# Mutating a nanobody against a bacterial 7,8-dihydroneopterin aldolase

Target sequence: MNTLRLKNMKIFAYHGVNNYEKKFGAEFQIDLEITYDNNKSFISDKLKDVINYEEVYVDVEYCVKENKYNLIEALAEEILNFIMLKYTVVETSVVRVRKPFAPIKGIFDNIEFEIAKKRSDYE

Starting nanobody (VHH) sequence: QVQLQESGGGLVQAGGSLRLSCAASGSISNAYFIGWYRQAPGKQRELVAAIWGSGYIDYANSVKGRFTISRDNAANTVYLQMNSLKPEDTAVYYCNVAIRLPSGKYKNYWGQGTQVTVSS

The site is a largely helical face of the aldolase. Target Tyr62, Phe82 and Leu85 form a hydrophobic patch, with Glu77, Glu78, Asn81, Lys86 and the C-terminal tail (Asp121 to Glu123) nearby. Residues are numbered sequentially along each chain, without an antibody numbering scheme.

All structures and effects here are model predictions, untested by experiment. Each step mutates the baseline, the best design so far, and is compared with it.

## W52D/K107H

Binder Trp52 in CDR2 rests against target Phe82 and Leu85, while Lys107 in CDR3 grazes target Glu123. Following W52D/K107H, the nanobody is predicted to bind more weakly, and the baseline stays. No reliable bound structure emerges. Placing a carboxylate on a hydrophobic patch is a plausible cost, though the two mutations are not separated.

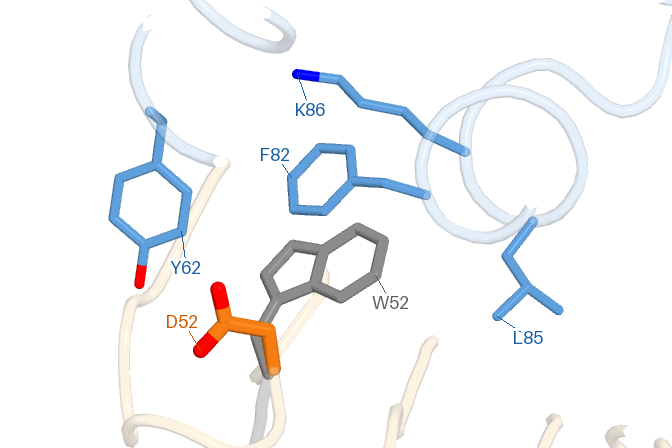
W52D laid onto the earlier design's pose, with the old side chain gray, the new one orange, and target Tyr62, Phe82, Leu85 and Lys86 blue. Here and below, any dashes link polar atoms that lie close in one sampled model; a bond that most other predictions lack is treated as absent in the text.

## N108Q

Binder Asn108 in CDR3 only brushes target Leu85, Tyr122 and Glu123. N108Q is predicted to make a better binder and becomes the baseline. Gln108 hydrogen-bonds to the backbone of target Tyr122, probably because its extra methylene brings the amide within reach.

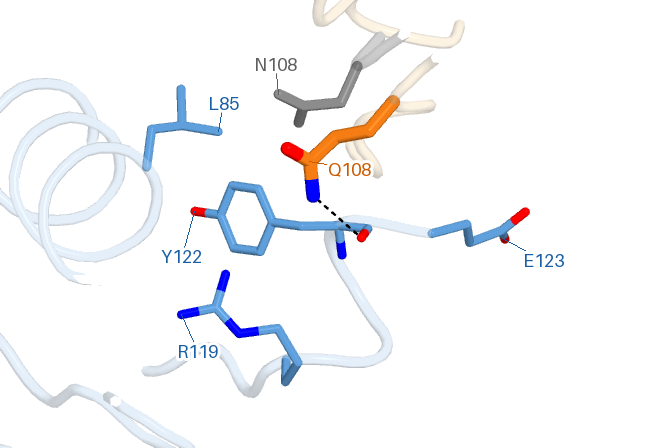
N108Q with target Leu85, Arg119, Tyr122 and Glu123.

## F33Y

Binder Phe33 in CDR1 lies against target Leu85. With F33Y present, the binder's hold is expected to stay about the same, so the baseline stands. Tyr33 scarcely reaches Leu85. Among other shifts, binder Tyr37 gains a hydrogen bond to the backbone of target Lys86, while Gln108 loses its bond to the tail. The gains and losses may cancel.

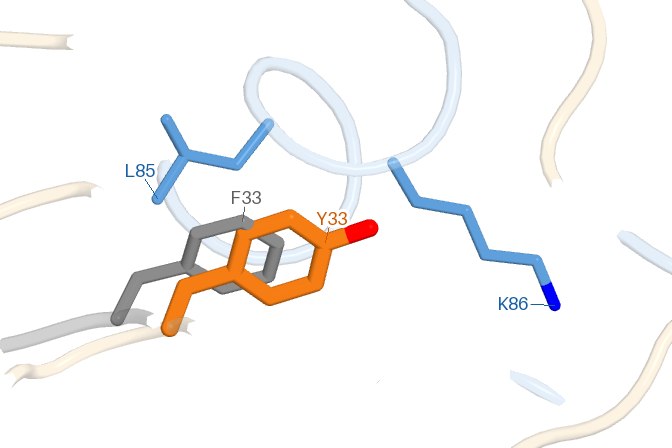
F33Y with target Leu85 and Lys86.

## W52Y

Tyrosine replaces binder Trp52, which covers target Phe82 and Leu85. Following W52Y, predicted binding is weaker, and tryptophan stays. The variant cannot be placed with confidence. A smaller ring ending in a polar hydroxyl may suit this greasy surface less well.

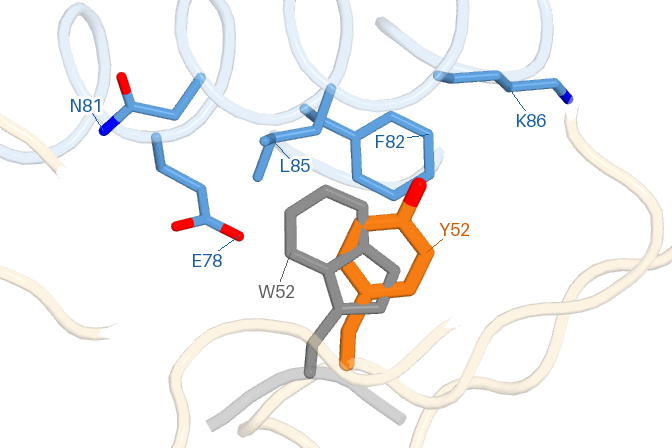
W52Y with target Glu78, Asn81, Phe82, Leu85 and Lys86.

## W52N

Binder Trp52, on target Phe82 and Leu85, now becomes asparagine. The prediction for W52N is a far worse binder, and it is dropped. There is no dependable pose to inspect, but a short polar amide probably makes a poor cover for two hydrophobic side chains.

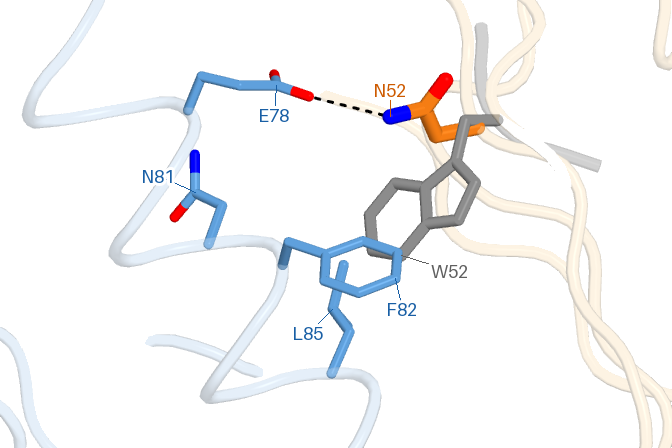
W52N with target Glu78, Asn81, Phe82 and Leu85.

## Y56S

Binder Tyr56 in CDR2 leans on target Tyr62 and Phe82. Provided Y56S is present, the binder's hold is expected to tighten, and the mutation joins the baseline.

Ser56 itself makes no lasting contact. Binder Asp58 loses both an unfavorable approach to target Asp59 and a salt bridge with target Lys86, and binder Gln108 gains a backbone hydrogen bond with target Glu123. The benefit seems indirect: removing the ring may let the nanobody settle differently.

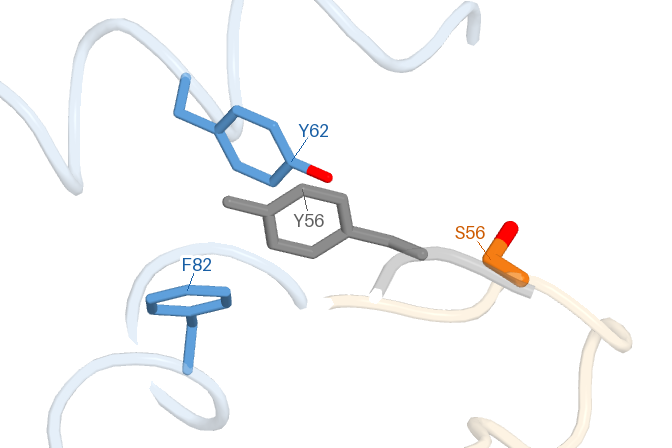
Y56S with target Tyr62 and Phe82.

## W52I/Y106I

Binder Trp52 contacts target Phe82 and Leu85. Binder Tyr106 in CDR3 hydrogen-bonds to target Glu77 and Asn81, lies against Asn81 and Tyr122, and pairs its backbone with those of Asp121 and Glu123. Following W52I/Y106I, the nanobody is predicted to bind about as strongly as before, and the baseline is unchanged.

Ile52 still meets Phe82, and Ile106 keeps the packing and backbone pairing without the side-chain hydrogen bonds. This suggests that nonpolar bulk can stand in for the rings, at least in this combination.

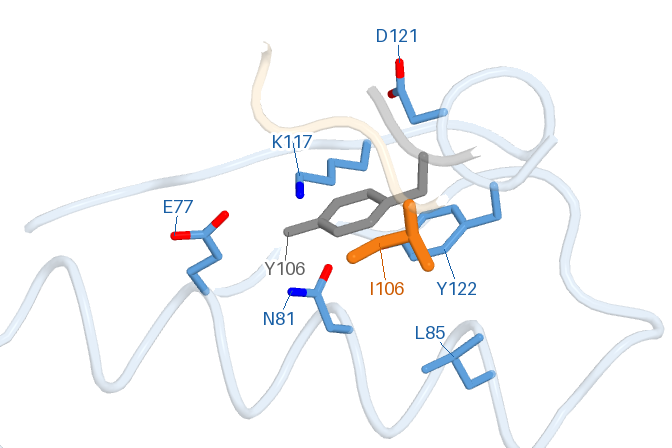
Y106I with target Glu77, Asn81, Asp121 and Tyr122.

## Y32L/Y106S

Binder Tyr32 in CDR1 hydrogen-bonds to target Asn81 and touches Leu85, while binder Tyr106 sits against Asn81 and the tail. Y32L/Y106S is modelled as a far worse binder and is discarded. Its placement on the target is uncertain. Shrinking two side chains around Asn81 may remove too much support, but neither mutation can be blamed alone.

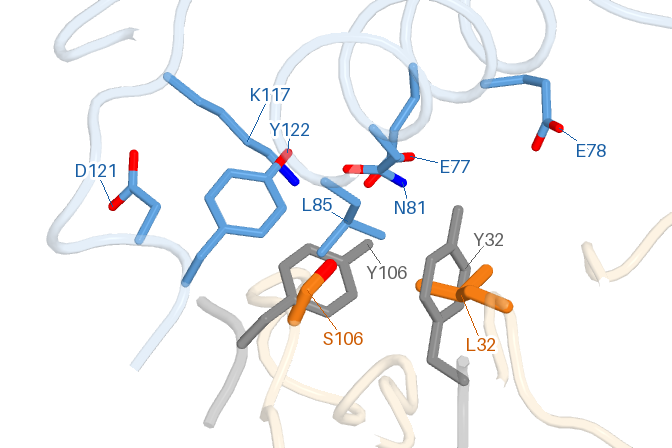
Y32L/Y106S with target Glu77, Glu78, Asn81, Leu85 and Tyr122.

## Y32R/K107R

Binder Tyr32 contacts target Asn81 and Leu85, and binder Lys107 lies along target Glu123. With Y32R/K107R present, the predicted hold changes little, and neither is kept. Arg32 forms a salt bridge with target Glu78, and Arg107 forms one with Glu123. These may only offset the lost tyrosine contacts and a renewed approach of binder Asp58 to target Asp59.

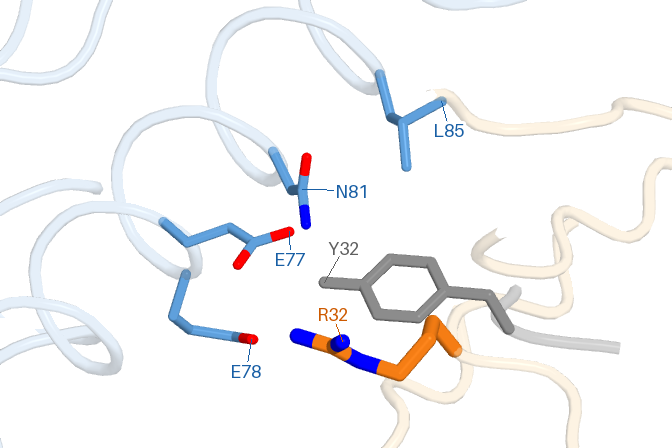
Y32R with target Glu77, Glu78, Asn81 and Leu85.

## D58F/Y106R

Binder Asp58 in CDR2 touches target Phe82, and binder Tyr106 spans target Glu77, Asn81 and the tail. Following D58F/Y106R, computed binding is far weaker, so the baseline stays.

Phe58 meets target Tyr62 and Phe82. Arg106 forms a salt bridge with Glu77 but comes close to the positive charge of target Lys117. Hydrogen bonds from binder Gly104 to Lys117 and binder Tyr32 to Asn81 disappear. Repulsion may contribute, although this step alone cannot divide the loss between the mutations.

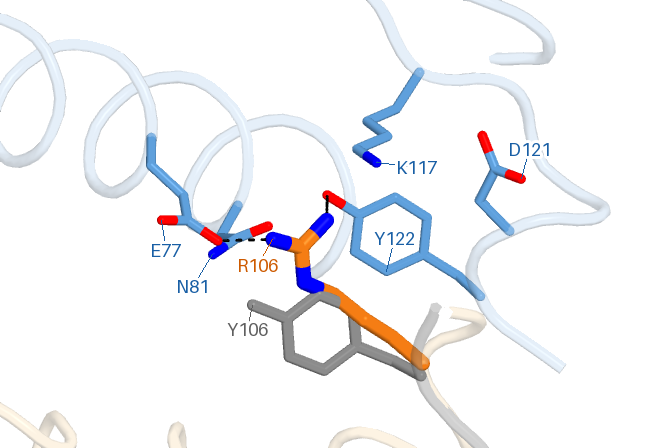
Y106R with target Glu77, Asn81, Lys117, Asp121 and Tyr122.

## Y106N

Asparagine replaces binder Tyr106, whose ring rests on target Asn81 and Tyr122. Y106N is predicted to give a far worse binder and is not kept. No trustworthy pose results. The small polar side chain probably lacks the packing surface that tyrosine and isoleucine provide.

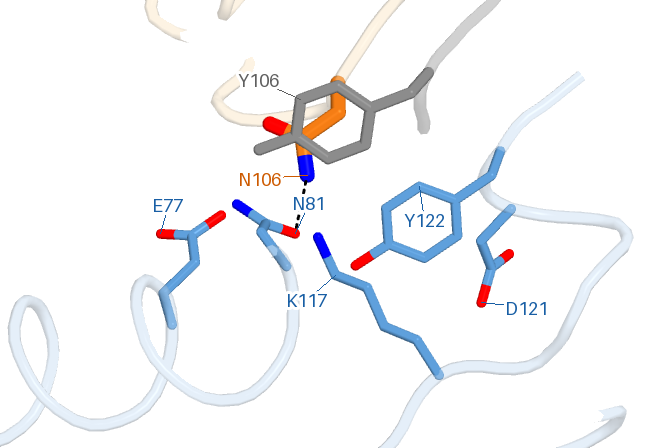
Y106N with target Glu77, Asn81, Lys117, Asp121 and Tyr122.

## G104W

Binder Gly104 in CDR3 hydrogen-bonds through its backbone to target Lys117. Provided G104W is present, the hold is expected to loosen, and glycine stays. Trp104 keeps that bond and adds contact with target Glu77, so the contacts do not explain the loss. The loop may need glycine's backbone freedom.

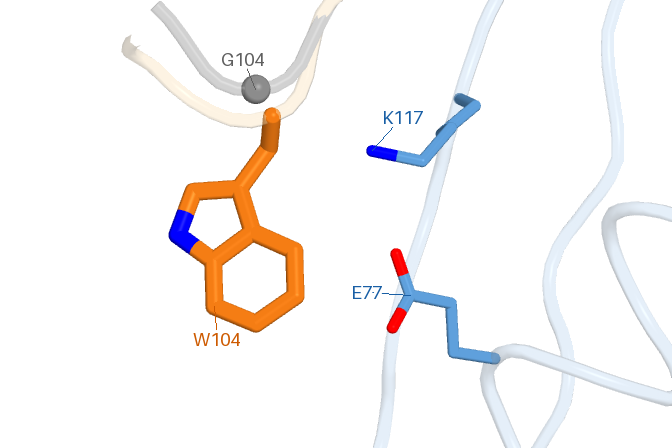
G104W with target Glu77 and Lys117.

## D58F

Binder Asp58, beside target Phe82, is now mutated alone. Following D58F, the nanobody is predicted to bind more strongly, making this the baseline.

Phe58 nestles among target Tyr62, Phe82 and Lys86, and binder Ser56 gains a hydrogen bond to target Asn67. A ring likely suits these aromatic neighbors better than a carboxylate. Since D58F/Y106R starts from the same design, its large loss points to Y106R.

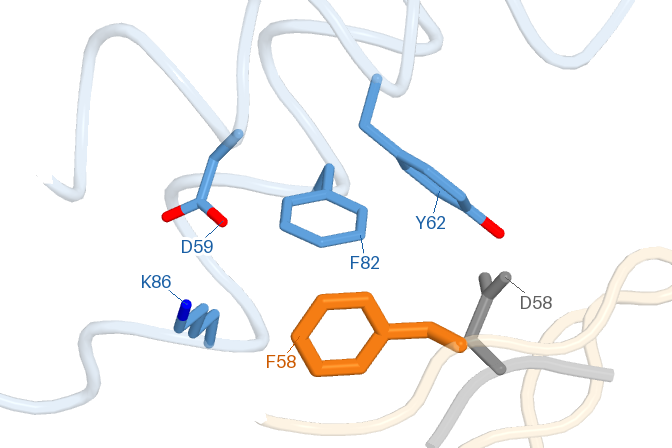
D58F with target Asp59, Tyr62, Phe82 and Lys86.

## Y106F

Binder Tyr106, hydrogen-bonded to target Glu77 and Asn81, loses its hydroxyl. Y106F is modelled as a roughly neutral change, and the baseline keeps tyrosine. Phe106 retains the packing against target Asn81 and Tyr122 and the backbone pairing with the tail. Bulk appears to matter more here than side-chain hydrogen bonds.

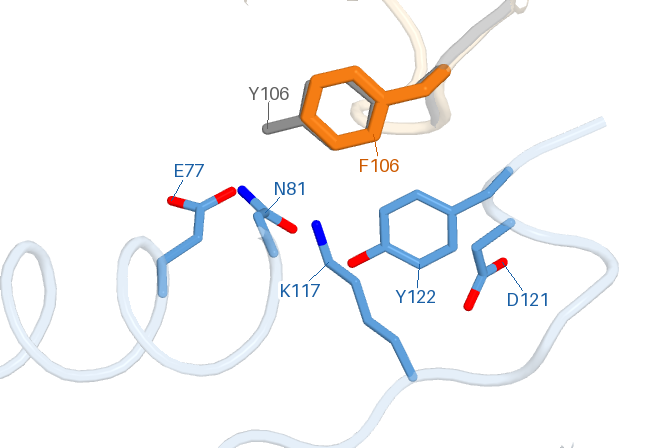
Y106F with target Glu77, Asn81, Lys117, Asp121 and Tyr122.

## S54V/R100K

Binder Ser54 in CDR2 grazes target Asn67, and binder Arg100 in CDR3 forms a salt bridge with target Glu77. Provided S54V/R100K is present, the hold is predicted to tighten, and both enter the baseline.

Val54 and Lys100 only skim those same partners, and the salt bridge is gone. Binder Trp52 trades target Leu85 for packing and a hydrogen bond with target Tyr62, while binder Leu47 reaches target Phe82. A shifted fit on the hydrophobic patch may explain the gain, which cannot be assigned to either mutation.

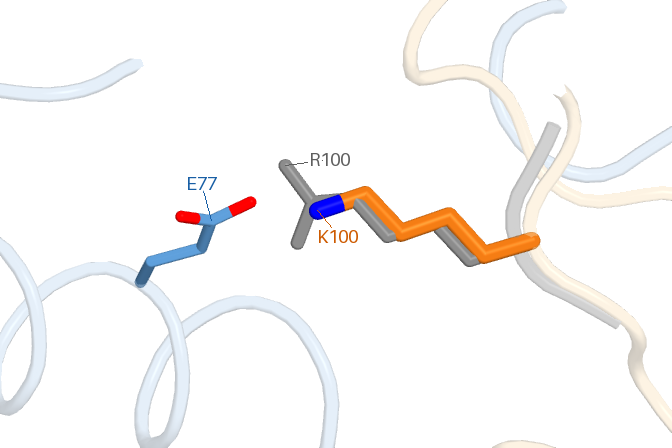
R100K with target Glu77.

## S54V/Y56S/D58F/R100K/N108Q

The best design overall carries these five mutations. It is predicted to bind far better than the starting nanobody, with a confidently modelled interface.

Final sequence: QVQLQESGGGLVQAGGSLRLSCAASGSISNAYFIGWYRQAPGKQRELVAAIWGVGSIFYANSVKGRFTISRDNAANTVYLQMNSLKPEDTAVYYCNVAIKLPSGKYKQYWGQGTQVTVSS

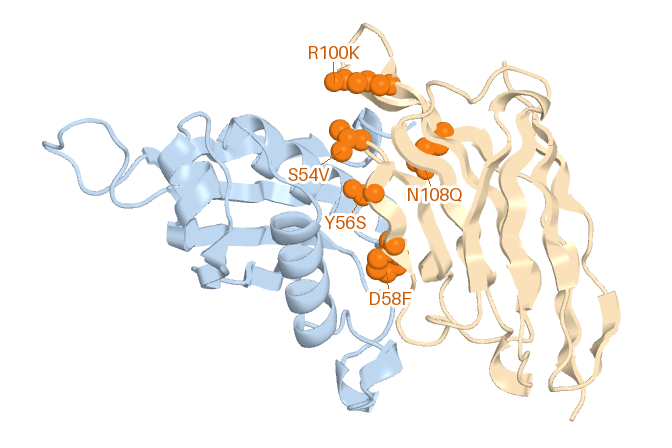
The final complex, with the target pale blue, the binder pale orange, and side chains that differ from the start as orange spheres.

## What this target wants from a binder

The predictions favor hydrophobic cover for target Tyr62, Phe82 and Leu85, supplied chiefly by binder Trp52, Phe58 and Phe33, with a small serine preferred over tyrosine at position 56. Binder Tyr32 hydrogen-bonds to target Glu78 and Asn81 at the patch's edge. Binder Val54 and Lys100 are favored as a pair, despite little direct contact.

Along the target's tail, the predictions favor backbone pairing with CDR3, glutamine's reach at binder position 108, and a large, mostly nonpolar side chain such as tyrosine or phenylalanine at 106.

They disfavor short polar residues at binder positions 52 and 106, tyrosine at 52, arginine at 106 near target Lys117, and tryptophan at 104. Extra salt bridges are no guarantee of stronger predicted binding.